A nanobody against an acidobacterial cupin

A leucine, set in a strand that begins with two glutamates, is the landmark of this site on the target, a cupin domain-containing protein from unclassified Acidobacteriota. The structures and binding effects that follow may be plausible, but all are computed and none is measured.

Target sequence: MPGVKDASHLYEVERRAYHAERPGFRITELQISPAQTVPWHCHSNIQDTFYIIEGQLRLFLREPKEEVLLGPGDTYSVAPKRPHLVTNACNRSTTFLVLQGIGEYDYVPLVPEAH

Starting nanobody: QVQLVESGGGLVQAGGSLRLSCAASGRTSSISSMGWFRQAQGKEREFVATILLSRDIPYYTNSVKGRFTISRDDATNTVYLQMNSLKPEDTAIYYCAASTRSRYVVSFEPSGYAYWGQGTQVTVSS

Here is the predicted structure of the unmutated complex.
């Protein structure tokens, strides 16, 4: 199923900022509370690269099943088509960049699984 | 490269305990996590427990939480699996495994582990 081109209404965050947007590439800053997530999803064409500014981010991944824990200054990249769930791993707000590219952006919602 | 040697398996009655050991040697500085998988006869190798070395954080499969404890001894490059309250369902060959993934990553599947021991048999009788 093709993904959604604009996912900003599919989940709640404390703050969202767009720092760059060009054909096939964008840099988004997100701030999430301990209770907020970016739900299970993947991207058809682009790689997500996370860079943590403040707090702690925990990624749950499938294919293969993995867990990634990131603090300020850490980075991690999720390949196209790889299912992932983005969570706050601490008890305060977590702020991070998502660098997305190279390619056409979409957001493919996925069915939740136990992690 | 890295060599892993398991020990401590054996035959035990249900409710009993065993402690498995895994000694790592060779170029161990590249290891990001060490842990245990098990394989019962006729089944696929499944995740049991791992410890993320950079953060000293243990991870367990649900069926062993509260019964098994993974720990390490940095002085001897050894990881231990203390197995308490053993059940017949725990019968399997237990394999030590080491991962060279990023220092942030814990894998719950065999494909995430680059090095494996030869395995040690654990048999739990009813």
């Amino acid at each position: 199923m093709p993904g959604v081109k604009d996912a900003s209404h599919l989940y709640e965050v404390e703050r969202r900022a767009y720092h760059a947007e060009r054909p096939g590439f964008r840099i988004t800053e997100l701030q999430i509370s301990p209770a907020q997530t970016v739900p299970w999803h993947c991207h058809s064409n682009i790689q997500d690269t996370f860079y943590i500014i403040e707090g702690q981010l925990r990624l749950f991944l499938r294919e293969p099943k993995e867990e990634v824990l990131l603090g300020p200054g850490d980075t991690y990249s999720v390949a196209p088509k790889r299912p992932h769930l983005v969570t706050n791993a601490c008890n305060r707000s977590t702020t991070f960049l998502v660098l997305q590219g190279i390619g056409e952006y979409d957001y493919v919602p996925l069915v939740p699984e136990a992690h | 490269q890295v060599q892993l040697v398991e020990s401590g398996g054996g035959l035990v009655q249900a409710g009993g305990s065993l402690r498995l050991s895994c000694a790592a040697s060779g170029r161990t500085s590249s290891i990001s996590s060490m842990g245990w998988f098990r394989q019962a006869q006729g089944k696929e190798r499944e995740f049991v427990a791992t410890i993320l070395l950079s953060r000293d954080i243990p991870y367990y499969t649900n069926s062993v939480k509260g019964r098994f404890t993974i720990s390490r001894d940095d002085a001897t490059n050894t990881v231990y699996l203390q197995m308490n309250s053993l059940k017949p369902e725990d019968t399997a060959i237990y394999y030590c495994a080491a991962s060279t993934r990023s220092r942030y990553v814990v894998s719950f599947e065999p494909s995430g582990y680059a090095y494996w021991g030869q395995g040690t048999q654990v048999t739990v009788s009813s």

Numbering runs sequentially along each chain, without an antibody scheme. The nanobody's CDR3 lies along the target's strand, with Tyr104, Val106 and Phe108 pairing backbone to backbone with target Leu69, Glu67 and Lys65, respectively. Binder Arg55 and Arg101 form salt bridges with target Asp74 and Glu66. Each mutant carries swaps in the nanobody and is compared with the template, the best design up to that point.

1. Aspartate in place of Tyr104 is predicted to be very harmful. The CDR3 tyrosine rests against target Leu70 and Asp74 and hydrogen bonds to the latter, whereas the mutant has no reliable placement. Trading a ring for a carboxylate beside Asp74 probably both loses packing and adds repulsion.

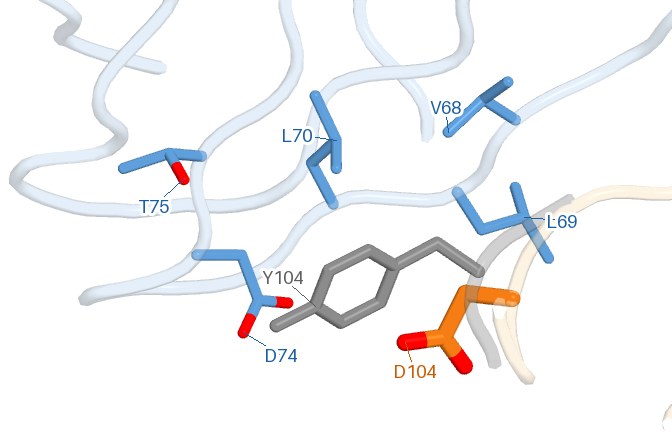
Aspartate in place of Tyr104 near target Leu69, Leu70 and Asp74, with the old side chain gray, the new one orange and target residues blue. The close-ups each come from a single predicted structure, whose polar contacts are dashed; the text goes by what most predictions agree on, which may be fewer bonds.

2. With tyrosine in place of Ile57, the mutant scores below the template. This CDR2 isoleucine only grazes target Leu69, and the mutant's binding mode is uncertain. The ring may be too bulky, though so faint a contact explains little.

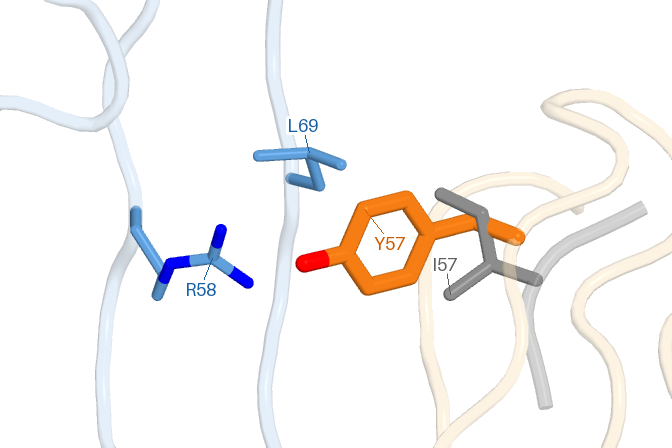
Tyrosine in place of Ile57, with target Arg58 and Leu69.

3. Tryptophan in place of Phe108 is expected to hurt. The phenylalanine lies across target Lys65, Glu66 and Glu67, and with tryptophan no trustworthy complex emerges. Aromatic character alone seems insufficient, perhaps because the larger indole fits poorly.

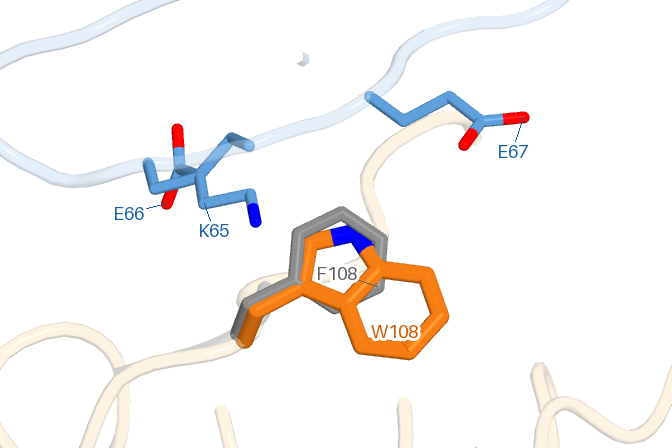
Tryptophan in place of Phe108, with target Lys65, Glu66 and Glu67.

4. With histidine in place of Tyr104, the modelled interface improves. Histidine keeps the backbone pairing and the packing on target Leu70 and Asp74, but exchanges the hydrogen bond to Asp74 for one to the target's Leu69 backbone. Binder Arg55 gives up its own bond to that backbone and leans on Leu69 instead. A compact, polar ring apparently suits this spot, and the mutant becomes the template.

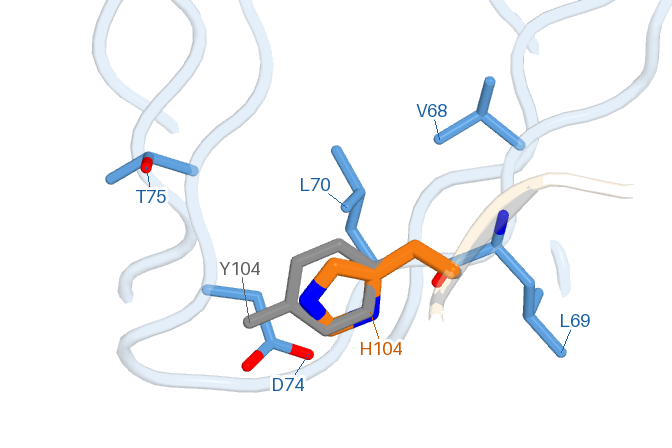
Histidine in place of Tyr104, with target Leu69, Leu70 and Asp74.

5. Glycine in place of Tyr59 has a strongly negative predicted effect. In the template, this CDR2 tyrosine both packs against target Glu67 and hydrogen bonds to it. Glycine has no side chain for either job and may also loosen the local backbone, and the mutant finds no convincing position.

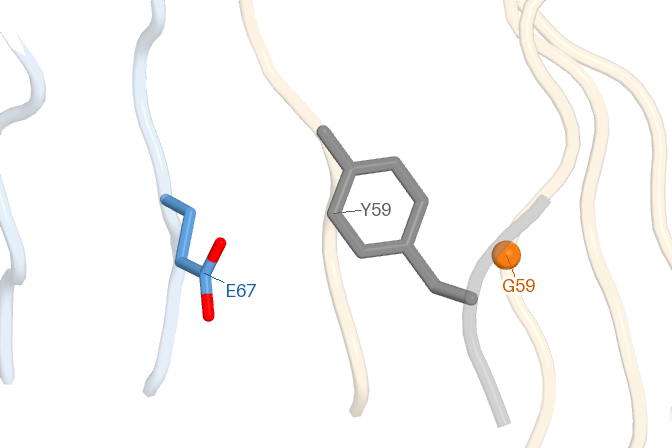
Glycine in place of Tyr59, with target Glu67.

6. Isoleucine in place of Ser107 scores far below the template. The serine nestles against target Glu66, between two binder residues whose backbones pair with the target. The mutant cannot be placed with confidence, possibly because a branched hydrocarbon crowds the carboxylate.

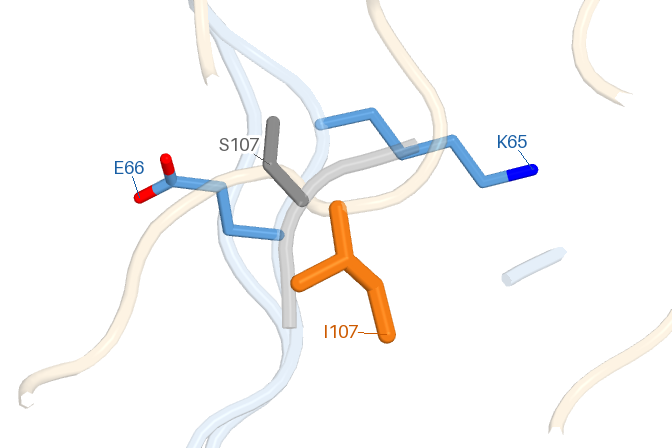
Isoleucine in place of Ser107, overlaid on the template's pose, with target Lys65 and Glu66.

7. Leucine in place of Phe108 is expected to hurt badly. No dependable arrangement replaces the ring's contacts with target Lys65, Glu66 and Glu67. Leucine is hydrophobic too, but presumably lacks the flat face needed to cover the stems of those charged side chains.

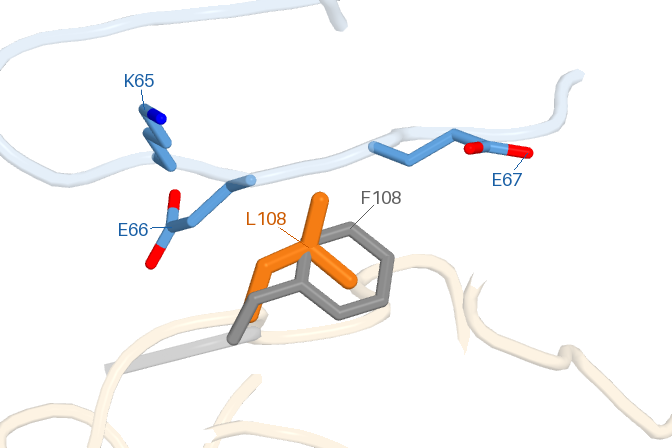
Leucine in place of Phe108, with target Lys65, Glu66 and Glu67.

8. With phenylalanine in place of Arg55, the modelled interface deteriorates. The CDR2 arginine touches target Leu69 and forms a salt bridge with target Asp74, while phenylalanine makes no lasting contact. Reach and positive charge seem more useful here than hydrophobic bulk.

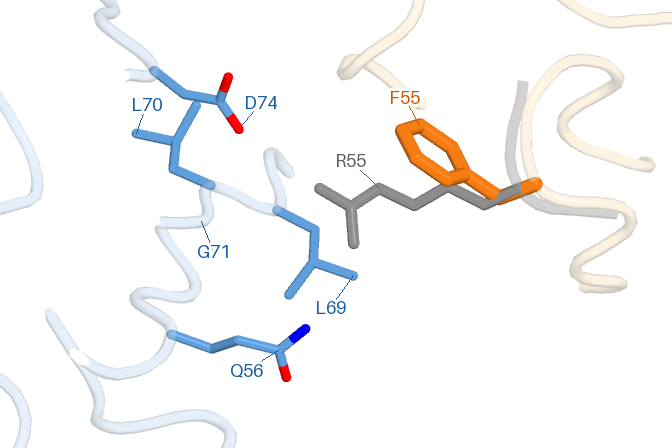
Phenylalanine in place of Arg55, with target Gln56, Leu69 and Asp74.

9. Valine in place of Phe108 is predicted to be highly harmful. Again the binding mode becomes uncertain. Valine is shorter than leucine and probably cannot span the target surface from Lys65 to Glu67 as the ring does.

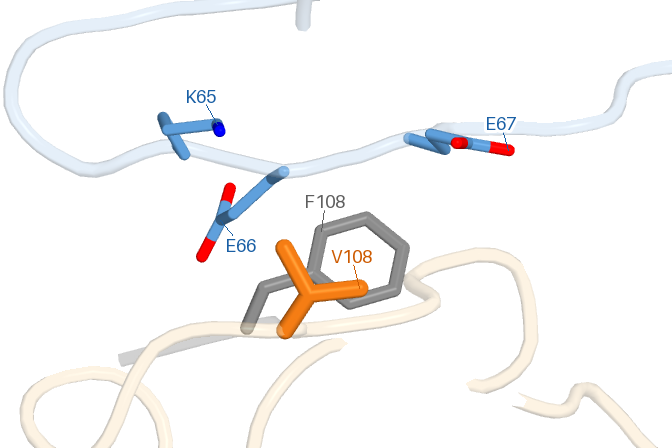
Valine in place of Phe108, with target Lys65, Glu66 and Glu67.

10. Arginine in place of Tyr59, together with lysine in place of Arg101, scores above the template. Arg59 replaces the tyrosine's contacts with a salt bridge to target Glu67, despite the like charge of target Arg58 nearby. Lys101 keeps the salt bridge to target Glu66 and now packs against it too. Elsewhere in the binder, Arg55 regains its bond to the target's Leu69 backbone, Ile57 settles onto Leu69, Ser107 switches from packing to hydrogen bonding with Glu66, and Val105 leaves target Val68. Better pairing with the glutamates is a plausible cause, but neither swap can be credited alone. Both enter the template.

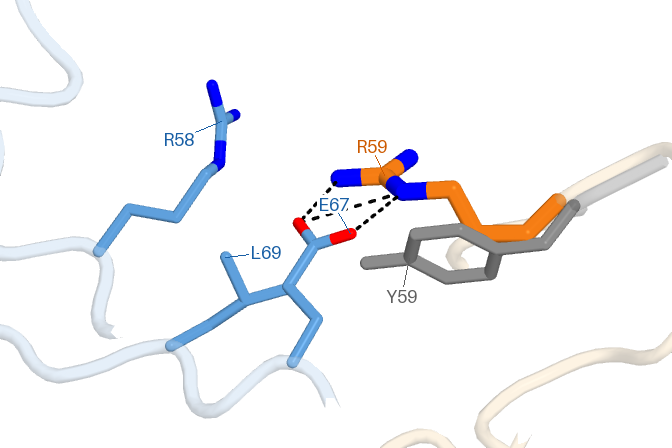
Arginine in place of Tyr59, with target Arg58, Glu67 and Leu69.

11. For asparagine in place of both Arg103 and Ser107, the predicted effect is sharply negative. Position 103 loses its faint touch on target Asp74, and Asn107 merely brushes target Glu66, where serine made a hydrogen bond. Binder Lys101 stops packing on Glu66, though Val105 returns to target Val68. A weaker hold on Glu66 may contribute, but the two swaps are confounded.

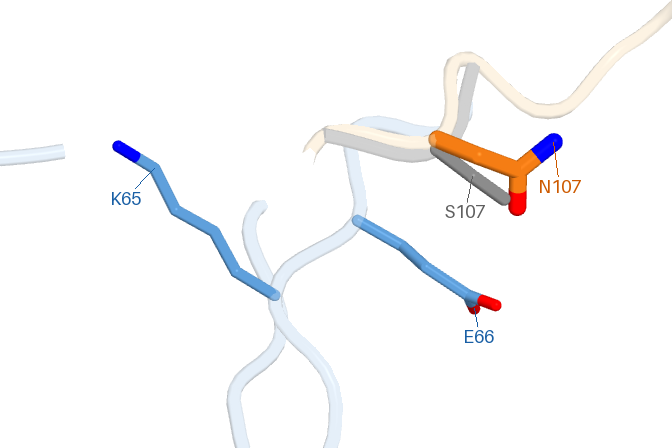
Asparagine in place of Ser107, with target Lys65 and Glu66.

12. Serine in place of Arg103 scores well below the template. The arginine hardly reaches target Asp74, yet without it the model settles on no reliable complex. Direct contacts do not explain this; the arginine may shape CDR3 or supply positive charge near an acidic surface.

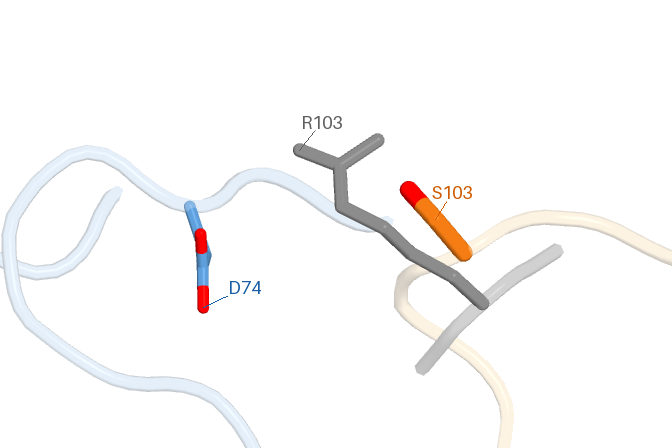
Serine in place of Arg103, with target Asp74.

13. With lysine in place of Leu52 and arginine in place of His104, the modelled interface deteriorates severely. In the template, Leu52 in CDR2 just skims target Leu69, while His104 bonds to the Leu69 backbone and rests on target Leu70 and Asp74. The mutant's placement is doubtful. Losing the ring or adding two long cations could be responsible, and the blame cannot be divided.

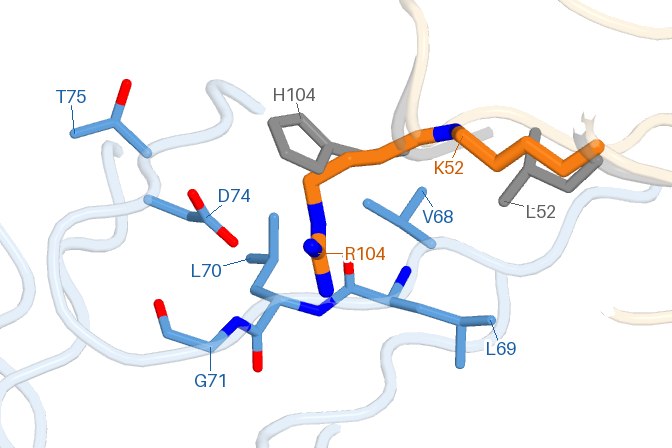
Arginine in place of His104 and lysine in place of Leu52, overlaid on the template's pose, with target Leu69, Leu70 and Asp74.

14. Isoleucine in place of Val106 is predicted to be helpful. The backbone pairing with target Glu67 persists, and the longer side chain now packs against that residue as well. Isoleucine likely keeps valine's preference for an extended strand while filling a little more space. This swap joins the template.

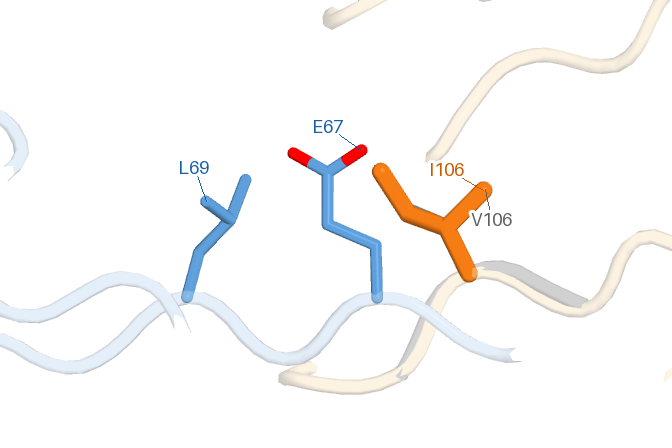
Isoleucine in place of Val106, with target Glu67 and Leu69.

15. Arginine in place of Ser111 is predicted to be harmless, scoring about level with the template. Serine scarcely meets target Pro64, whereas arginine packs against it. The added contact at the rim brings no evident gain, so the template keeps serine.

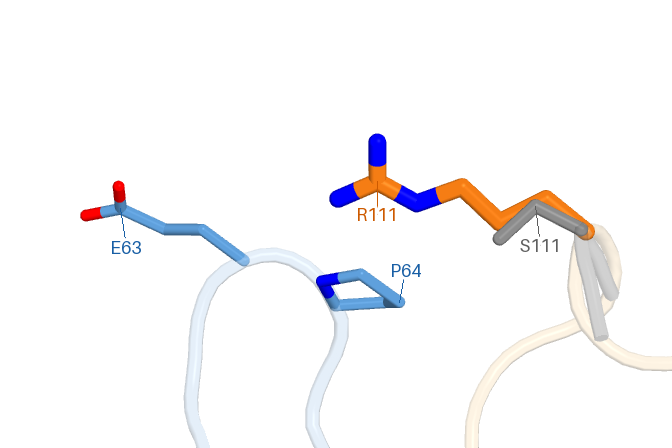
Arginine in place of Ser111, with target Glu63 and Pro64.

16. Asparagine in place of Phe108 is expected to hurt greatly. The position loses all stable contact, including its backbone pairing with target Lys65. Binder Ser107 loses its bond to target Glu66, and binder Glu109 its packing on target Pro64 and its bond to the Lys65 backbone, although Ile106 gains contact with target Leu69. The phenyl ring appears to hold this whole stretch of CDR3 down.

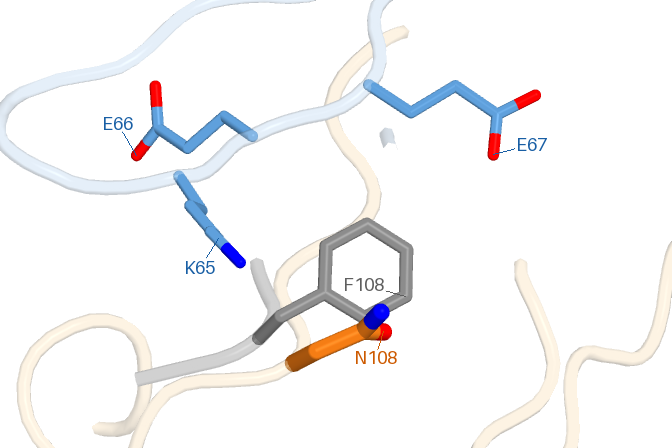
Asparagine in place of Phe108, with target Lys65, Glu66 and Glu67.

17. Asparagine in place of Ile106 has a large negative predicted effect. Isoleucine pairs with and packs against target Glu67, while the mutant yields no credible docking. Asparagine is polar and less inclined to form a strand than valine or isoleucine, which may undermine the pairing.

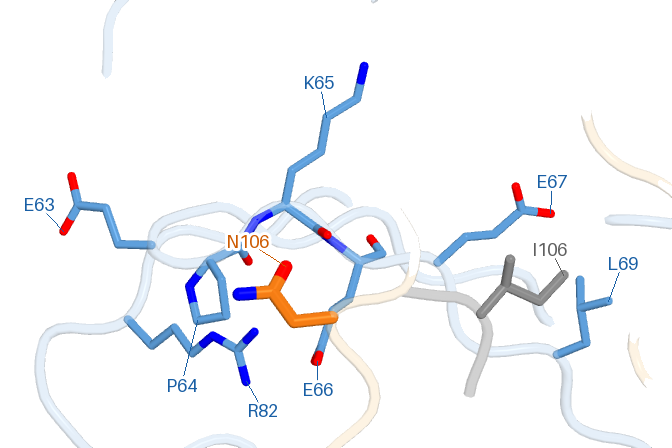
Asparagine in place of Ile106, overlaid on the template's pose, with target residues including Glu66, Glu67 and Leu69.

The best design overall is mutant 14, which carries Arg59, Lys101, His104 and Ile106. It scores far above the starting nanobody, and its interface is predicted with confidence.

Final nanobody: QVQLVESGGGLVQAGGSLRLSCAASGRTSSISSMGWFRQAQGKEREFVATILLSRDIPRYTNSVKGRFTISRDDATNTVYLQMNSLKPEDTAIYYCAASTKSRHVISFEPSGYAYWGQGTQVTVSS

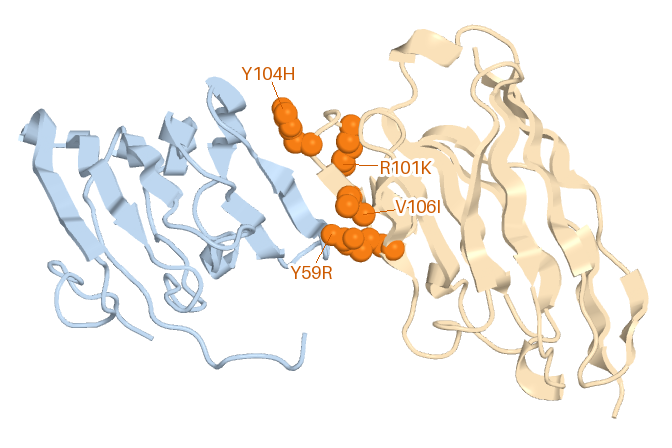
The final complex, with the target pale blue, the binder pale orange and side chains that differ from the start as orange spheres.

The predictions favor a binder that lays CDR3 along the target from Lys65 to Leu69, pairing backbones through positions 104, 106 and 108. They prefer a ring at 104, histidine over tyrosine; a branched hydrophobic residue at 106, isoleucine over valine; and phenylalanine at 108 over every alternative tried. Small Ser107 suits target Glu66, while binder Val105 and Glu109, both untested, add contacts at target Tyr76 and Pro64, respectively.

Around this strand, the models favor positive side chains facing the target's acids: Arg55 at Asp74, and Arg59 and Lys101, tested only together, at Glu67 and Glu66. They also favor keeping Ile57 and Arg103, although both were only lightly in contact when swapped. The choices to avoid, on these predictions, are aspartate at 104, asparagine at 106, isoleucine at 107, serine at 103, glycine at 59, aromatic rings at 55 or 57, and anything larger or smaller than the phenyl ring at 108.